# Side-chain replacements in an antibody Fv against a thioredoxin-like fold protein

The target was a bacterial thioredoxin-like fold domain-containing protein.

Target sequence: MKIKVLGTGCAKCDQLERDVINCLAEMDVAADVEKVKDINKIMDYKVMLTPALVINDKVKVSGKAPKKTEIEKLIKEELS

Starting Fv, numbered sequentially along each chain: VH: QVQLQQSGAELARPGASVKLSCKASGYTLTRLHMQWLKQRPGQGLEWIGAIFLFLDLTKFTQKFKDKATLTADKSSTTAYMQLSSLASEDSAVYYCARGQPGKGGFFYWGQGTTLTVSS VL: QAVVTQESALTTSPGETVTLTCRSSTGAVGMTGNANWVQEKPDHLFTGLIGGNLEIVPGVPARFSGSLIGDKAALIITGAQTEDEAIYFCALREVLISVFGGGTKLTVL

The two are predicted to dock like this:
């Protein structure tokens, strides 16, 4: 499982990364978490707004930092 | 303090089934994952599978998916592993292991249950 | 399915720093949530050492630490002691499935 947090260094982007790491730990899920700051790489995901959350190359959220309960739901959707 | 108490030694015949238990003390199973391992004499550890109570999932190494069944009783904080269609290669010591609350891993281990399958 | 590879045996001396490594056949070991380290002492005494987020299990001596070195997970024993002679297993998790390495027998002379 690969998880990417897209954003150019805002406080919401940093909080989202921390929340994702904490959710993975509580769920006992191993995943590679990367924060993508390079605007050219971010544009490749065709998102309209940052922060954005990408799991297994699927854009799950764009333009907001979801709450931990939503992050858990999005991760759980990819565990099947 | 987390403690894992496993059931006593088992002797079984080929083709039978056995149900092993692992009782956790120190906290509830509702947020914890219980993992099961096999060690044959003179060999390393094999991860059999885990029951993920928080996720409502069970996962197995492919080798064991038709061999093992994992269940748990939340009221007694006890996890179970049933092994079916026993054969001589199932003779081993079986361990349960778990992490801390809200964390996975292999922090705490049961004492092991020896299974002997003989004709 | 991944194959997890560890050194089969290592020898060190008391007071030396020794590094045990753990590699996955499927690629680099991730930064967190991937590697656990377990010690086996005689009579099948298993003890967790390092959790998946590189955290030290309560009660484990501070000389034990986990890290990532290149594409591998590592267990570092800073100032090895004679009681550290044991077999050390690495377990790597891929999502929800864990795979154990063959174990490293550490000899402290």
């Amino acid at each position: 499982m690969k998880i990417k947090v897209l954003g150019t260094g805002c406080a919401k982007c940093d909080q989202l990364e921390r929340d994702v790491i904490n959710c993975l730990a509580e769920m006992d899920v191993a995943a590679d978490v990367e924060k993508v700051k390079d605007i050219n790489k971010i544009m490749d995901y065709k998102v309209m707004l940052t922060p954005a959350l990408v799991i297994n190359d699927k854009v799950k959220v764009s333009g907001k930092a979801p709450k931990k309960t939503e992050i858990e739901k999005l991760i759980k959707e990819e565990l099947s | 303090q987390v403690q894992l108490q496993q059931s006593g030694a088992e002797l079984a015949r080929p083709g039978a089934s056995v149900k092993l238990s692992c009782k956790a003390s120190g906290y509830t199973l509702t947020r914890l994952h219980m993992q099961w391992l096999k060690q044959r004499p003179g060999q390393g550890l094999e991860w059999i599978g885990a029951i993920f109570l928080f996720l409502d999932l069970t996962k197995f190494t492919q080798k064991f998916k038709d061999k093992a069944t994992l269940t748990a009783d939340k009221s007694s904080t006890t996890a179970y592993m049933q092994l079916s269609s026993l054969a001589s290669e199932d003779s081993a010591v079986y361990y349960c292991a778990r992490g801390q609350p809200g964390k996975g891993g292999f922090f705490y281990w049961g004492q092991g249950t020896t299974l002997t399958v003989s004709s | 399915q991944a194959v997890v590879t560890q050194e089969s045996a290592l020898t060190t001396s008391p007071g030396e720093t020794v590094t045990l490594t753990c590699r996955s056949s499927t690629g680099a070991v991730g930064m967190t949530g991937n590697a656990n380290w377990v010690q086996e002492k005689p009579d099948h005494l298993f003890t967790g050492l390092i959790g998946g987020n590189l955290e030290i299990v309560p009660g484990v001596p501070a000389r034990f630490s986990g890290s990532l070195i290149g594409d591998k997970a590592a267990l570092i024993i800073t100032g090895a002691q004679t009681e550290d002679e044991a077999i050390y297993f690495c377990a790597l998790r891929e999502v929800l499935i864990s795979v154990f390495g063959g174990g490293t027998k550490l000899t402290v002379l």

All structures and outcomes here were computed predictions, not assay measurements.

## Design 1: VH L55K and VL V95L

VH Leu55, in CDR-H2, lay against target Met27 and Leu79. VL Val95, in CDR-L3, touched target Met1 and made a backbone hydrogen bond with Ala30. The L55K/V95L variant was predicted to bind less avidly than its parent, the starting Fv. It could not be placed reliably on the target. A charged lysine may have suited the hydrophobic patch poorly, but neither replacement was tested alone.

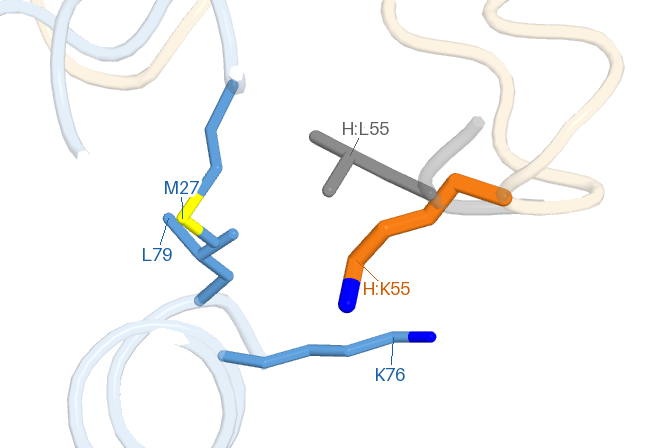
VH L55K overlaid on the parent's pose near target Met27, Lys76 and Leu79, with the old side chain gray, the new orange and target residues blue. Throughout, dashed lines are the polar contacts of just the one model drawn; the text counts only contacts that most of the models share.

## Design 2: VL M31S and T32S

In CDR-L1, Met31 had no consistent target contact, and Thr32 only grazed target Ala31. According to the structural model, M31S with T32S increased binding. VL Ser31 hydrogen-bonded to target Asp32 and the Val33 backbone, while VL Ser32 paired backbone to backbone with Ala31. VH Phe54 also gained contact with target Glu72. Small polar side chains probably let the loop settle against the target's strand. This design became the parent.

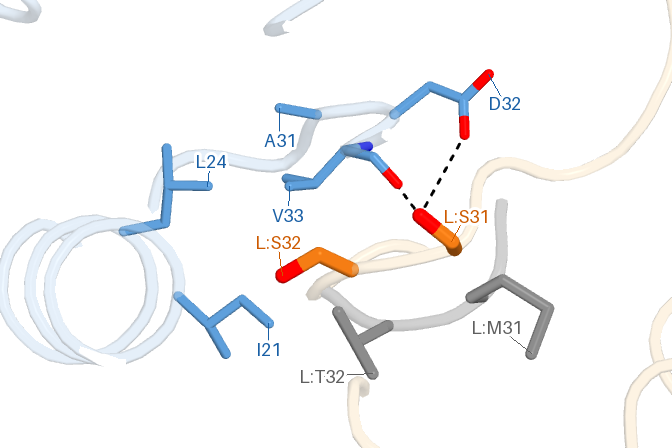
VL M31S and T32S with target Ile21, Leu24, Ala31, Asp32 and Val33.

## Design 3: VH F54S, VL N34H and VL V95Q

VH Phe54, in CDR-H2, rested on target Met27 and Glu72, both helical residues. VL Asn34, in CDR-L1, brushed target Ala30 and Ala31, and VL Val95 met Met1 and Ala30. On this prediction, the three replacements would make binding much weaker. No dependable pose emerged. Losing the aromatic cover over Met27 was one possible cause, and the parent was retained.

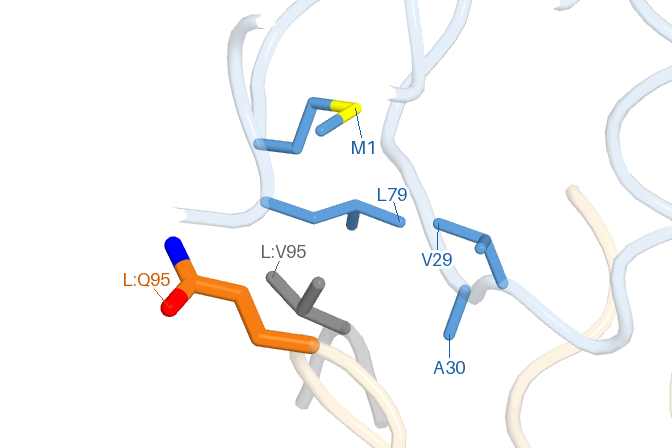
VL V95Q overlaid on the parent's pose near target Met1, Val29, Ala30 and Leu79.

## Design 4: VL N34H and V95Q

These replacements were repeated with VH Phe54 intact, again altering the residues beside target Met1, Ala30 and Ala31. Owing to N34H and V95Q together, the complex was predicted to weaken. The pose remained uncertain, and the parent stood. The loss was smaller than in design 3, suggesting that F54S had added harm of its own.

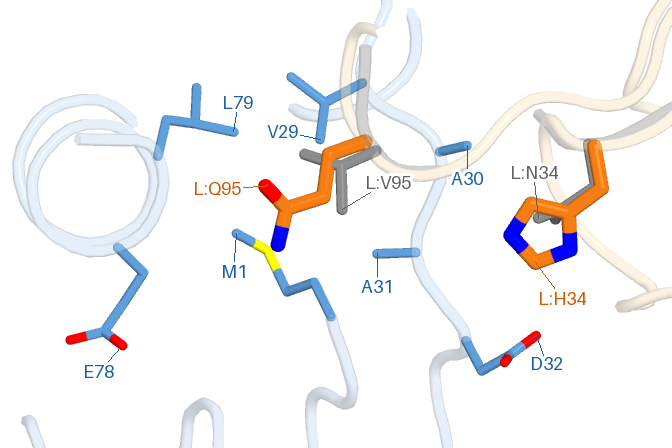
VL V95Q and N34H with target Met1, Val29, Ala30, Ala31, Asp32, Glu78 and Leu79.

## Design 5: VH G102F, VH G104I and VL L96V

Both CDR-H3 glycines skimmed target Ala25, with Gly102 also near Glu26 and Gly104 near Asp28. VL Leu96, in CDR-L3, nestled against target Val29 and Leu79. The triple variant was expected to bind far less avidly than the parent and was dropped. Its placement was unresolved. Crowding in CDR-H3 or valine's shorter reach could have contributed, but the effects were inseparable.

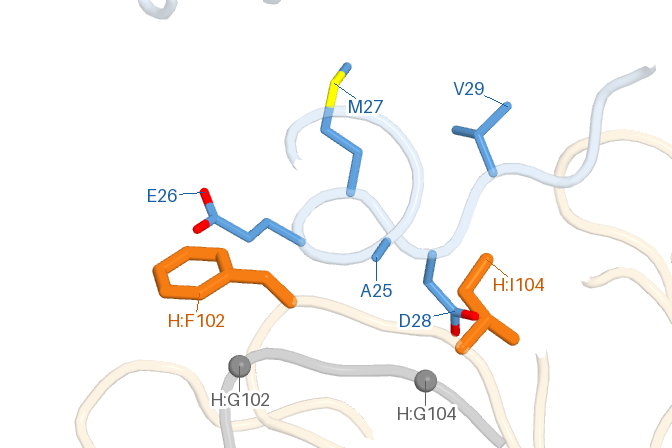
VH G102F and G104I overlaid on the parent's pose beside target Ala25 through Val29.

## Design 6: VH L57F and VL V95Q

VH Leu57, in CDR-H2, leaned on target Leu79, while VL Val95 held its contacts with Met1 and Ala30. According to the structural model, L57F with V95Q sharply decreased binding, so the parent was kept. Without a trustworthy pose, contacts could not explain the loss or assign it to either replacement.

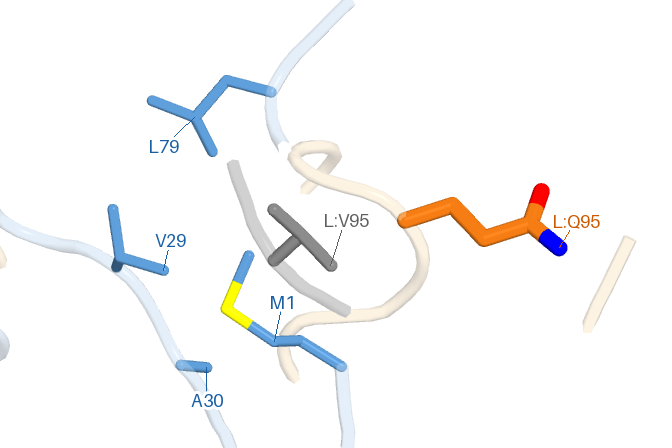
VL V95Q overlaid on the parent's pose near target Met1, Val29, Ala30 and Leu79.

## Design 7: VH G104I, VL E94Y and VL V95Q

VH Gly104 lay loosely beside target Ala25 and Asp28. In CDR-L3, Glu94 grazed target Met1, and Val95 engaged Met1 and Ala30. On this prediction, the combination would make binding stronger.

VH Ile104 packed against target Ala25, Asp28 and Val29, apparently filling space that glycine had left empty. VL Gln95 kept valine's contacts, reached target Leu79 and hydrogen-bonded to Ser80, including its backbone. VL Tyr94 found no lasting partner, while VL Ser31 gained a backbone hydrogen bond to target Asp32. No replacement could take sole credit, and both G104I and V95Q had appeared in unfavorable combinations. All three entered the new parent.

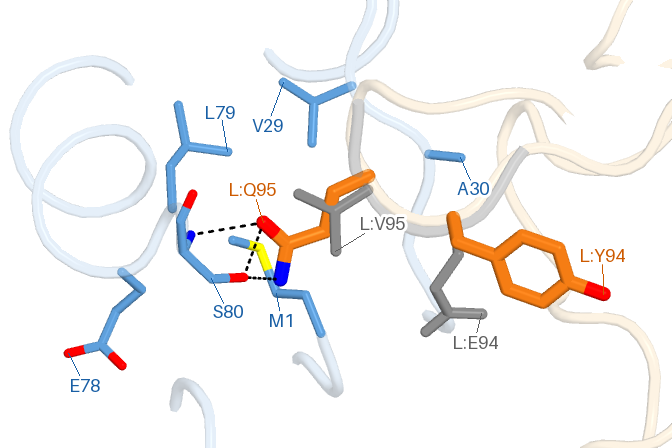
VL V95Q and E94Y with target Met1, Val29, Ala30, Glu78, Leu79 and Ser80.

## Design 8: VL R93K

Arg93, in CDR-L3, formed a salt bridge with target Asp28, hydrogen-bonded to its backbone and touched Ala30. Owing to R93K, the modelled complex strengthened. Lysine preserved those interactions and also packed against Asp28. Its slimmer tip perhaps fitted this target loop more closely while supplying the same positive charge. This design became the parent.

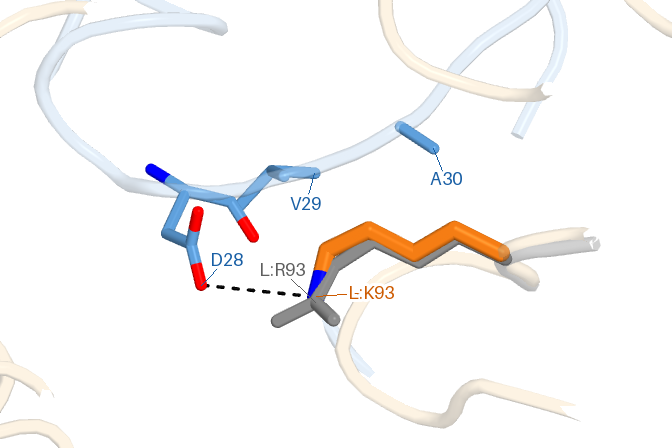
VL R93K with target Asp28, Val29 and Ala30.

## Design 9: VL N34H

Asn34 made only glancing contact with target Ala30 and Ala31. The N34H variant was predicted to bind far less avidly than the parent and was discarded. No reliable pose was found. The imidazole ring may have been too bulky here or disturbed CDR-L1, which could also account for some of the losses in designs 3 and 4.

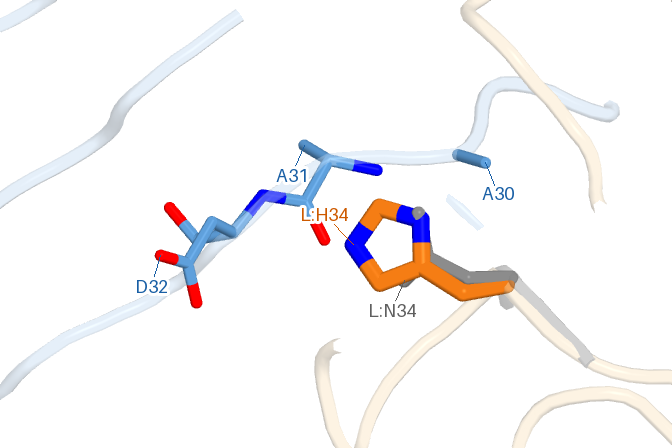
VL N34H overlaid on the parent's pose near target Ala30, Ala31 and Asp32.

## Design 10: VH L57F

In this parent, Leu57 no longer touched the target consistently. According to the structural model, L57F decreased binding. Phenylalanine made no persistent contact either, so the contacts did not explain the result. The parent kept its leucine.

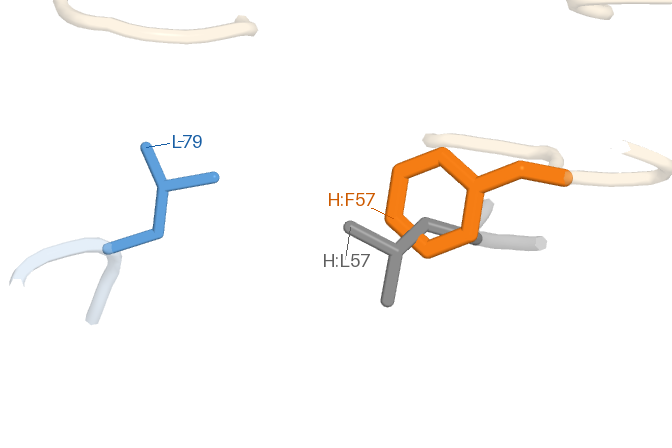
VH L57F with target Leu79.

## Design 11: VH F54S and G105S

Phe54 covered target Met27 and Glu72, whereas Gly105, in CDR-H3, had no regular target partner. On this prediction, F54S with G105S would make binding much weaker. The variant lacked a credible pose and was set aside. As in design 3, serine probably could not replace the ring's broad nonpolar surface, although G105S may have contributed.

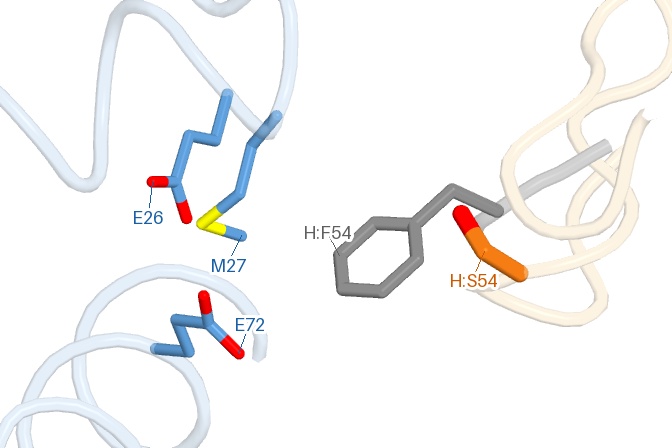
VH F54S with target Glu26, Met27 and Glu72.

## Design 12: VL G30L

Gly30, in CDR-L1, lightly touched target Ala31 and Asp32. Owing to G30L, the complex was predicted to weaken greatly, and the parent stayed. The binding geometry was uncertain. Leucine may have crowded the target's strand or disfavored a backbone conformation accessible to glycine.

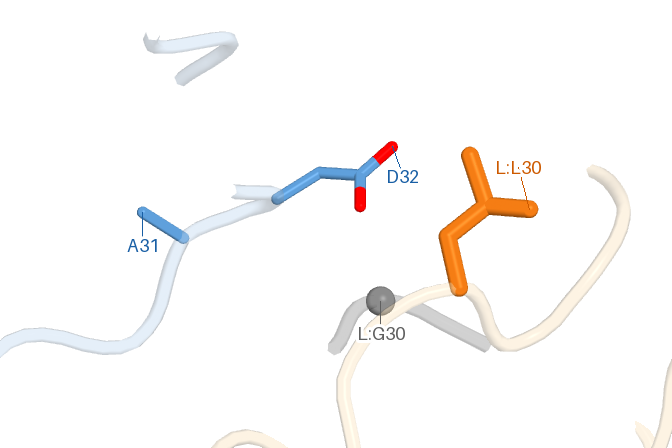
VL G30L overlaid on the parent's pose near target Ala31 and Asp32.

## Design 13: VL L96E

Leu96 sat against the hydrophobic side chains of target Val29 and Leu79. The L96E variant was expected to bind much less avidly than the parent and was not kept. It could not be positioned reliably. Burying a carboxylate there would probably be costly, and valine's part in design 5 was also consistent with a need for leucine's nonpolar reach.

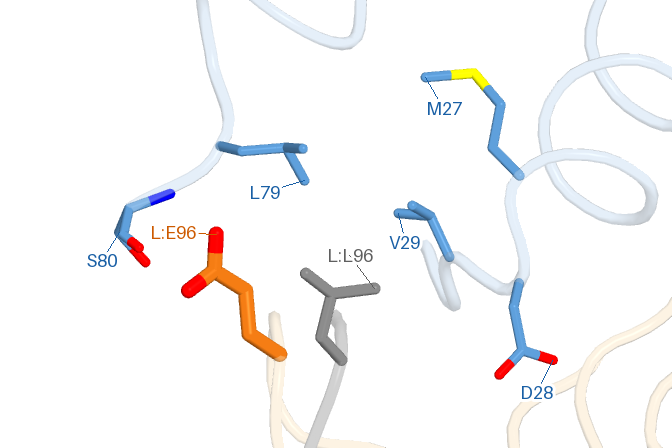
VL L96E overlaid on the parent's pose near target Met27, Asp28, Val29, Leu79 and Ser80.

## Design 14: VH F52V, VL S32T and VL N34Y

VH Phe52, in CDR-H2, lay against target Asp28. VL Ser32 shared a backbone hydrogen bond with target Ala31, and VL Asn34 brushed Ala30 and Ala31. According to the structural model, these replacements greatly decreased binding.

Only faint contacts remained at these positions: VH Val52 with target Met27, VL Thr32 with Ala31, and VL Tyr34 with Met1, Ala31 and Asp32. VL Ser31 lost its hydrogen bonds to target Asp32 and Val33, and VH Phe54 traded Glu72 for Glu26. New hydrogen bonds, from VH Gln35 to target Asp28 and from the VH Leu55 backbone to Lys76, evidently did not compensate. The Fv seemed to have shifted, loosening CDR-L1 from the strand. The parent was retained.

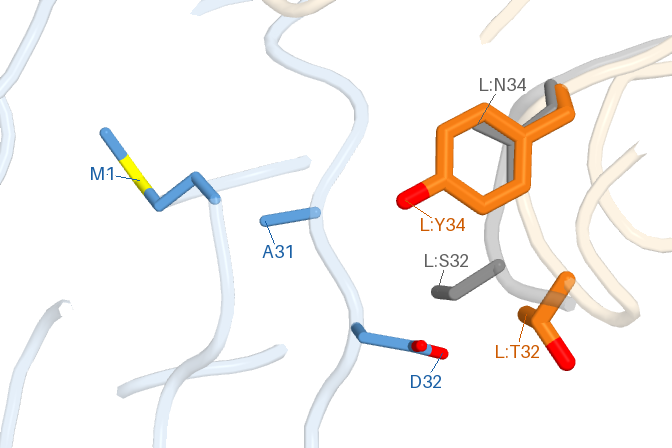
VL S32T and N34Y with target Met1, Ala31 and Asp32, the old binder overlaid on the new pose.

## Design 15: VL S31T

Ser31 hydrogen-bonded to target Asp32 and the Val33 backbone. On this prediction, S31T would make binding essentially no different. Threonine kept those bonds, and VH Leu55 gained a backbone hydrogen bond to target Lys76. The hydroxyl seemed to be what mattered, with the extra methyl tolerated. Serine stayed in the parent.

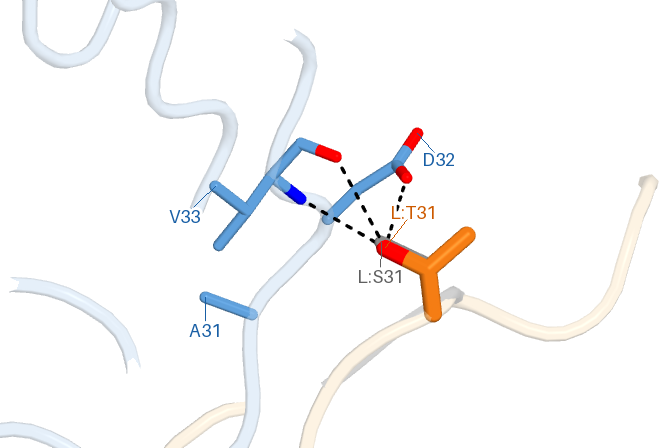
VL S31T with target Ala31, Asp32 and Val33.

## Design 16: VH I104V, VL S32V and VL G33E

VH Ile104 contacted target Ala25, Asp28 and Val29. In CDR-L1, Ser32 bonded to the target Ala31 backbone, and Gly33 skimmed Ala30. Owing to these replacements, the modelled complex weakened severely, leaving the parent in place. No convincing pose was obtained. Reduced packing in CDR-H3, crowding in CDR-L1 and added negative charge near an acidic surface were all possible causes.

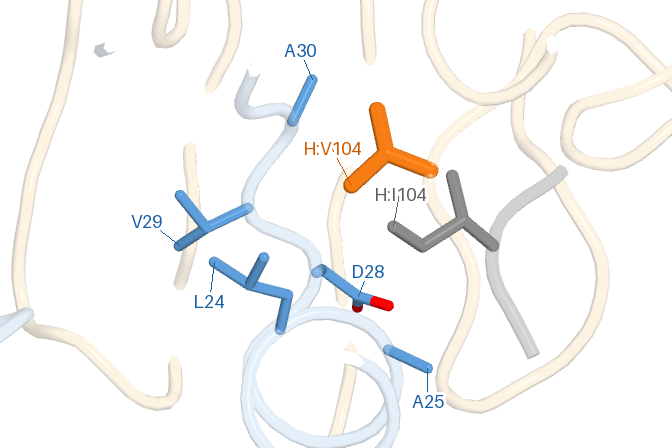
VH I104V with target Leu24, Ala25, Asp28, Val29 and Ala30.

## Design 17: VL G33L

Gly33 had only marginal contact with target Ala30. The G33L variant was predicted to bind far less avidly than the parent and was dropped. Its pose was undetermined. Together with G33E in design 16, this suggested that the position needed glycine's small size or backbone freedom.

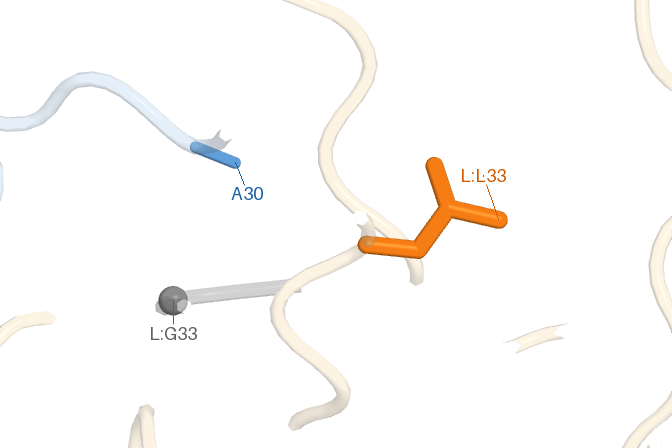
VL G33L overlaid on the parent's pose near target Ala30.

## The final Fv and what the predictions favored

Design 8 was the best overall, carrying VH G104I and VL M31S, T32S, R93K, E94Y and V95Q. Its predicted binding was far stronger than that of the starting Fv, although confidence in the interface was moderate.

Final sequence: VH: QVQLQQSGAELARPGASVKLSCKASGYTLTRLHMQWLKQRPGQGLEWIGAIFLFLDLTKFTQKFKDKATLTADKSSTTAYMQLSSLASEDSAVYYCARGQPGKIGFFYWGQGTTLTVSS VL: QAVVTQESALTTSPGETVTLTCRSSTGAVGSSGNANWVQEKPDHLFTGLIGGNLEIVPGVPARFSGSLIGDKAALIITGAQTEDEAIYFCALKYQLISVFGGGTKLTVL

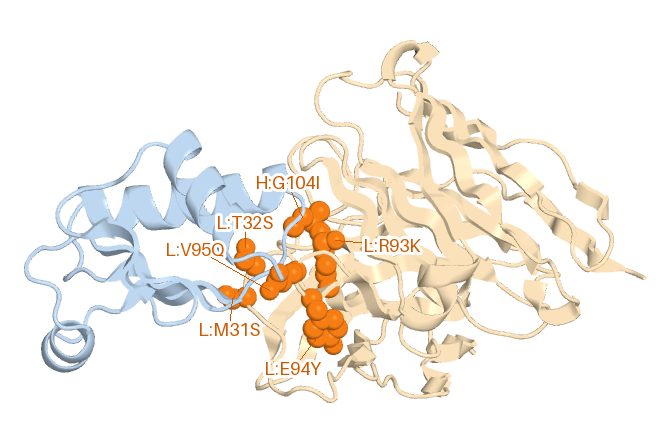
The final complex, with the target pale blue, the binder pale orange and side chains differing from the start as orange spheres.

The predictions favored an interface centered on the target's Asp28–Ala31 loop. Asp28 took a positive partner at VL 93, preferably lysine, with VH His33 and Phe52 alongside. The adjoining helix took a salt bridge from VH Arg31 to Glu26. Nonpolar packing came from VH Phe54 and Leu55 on target Met27, VH Ile104 on Ala25 and Val29, and VL Leu96 on Val29 and Leu79. VL Gln95 and VH Lys59 hydrogen-bonded to target Ser80, though Gln95 and Ile104 were favored only within one combination.

Along target Ala31–Val33, the predictions favored a compact CDR-L1, with serine or threonine at VL 31, serine at 32, glycines at 30 and 33, and asparagine at 34. They argued against added bulk at VL 30, 33 and 34, negative charge at VL 96, phenylalanine at VH 57 and, less directly, loss of the ring at VH 54.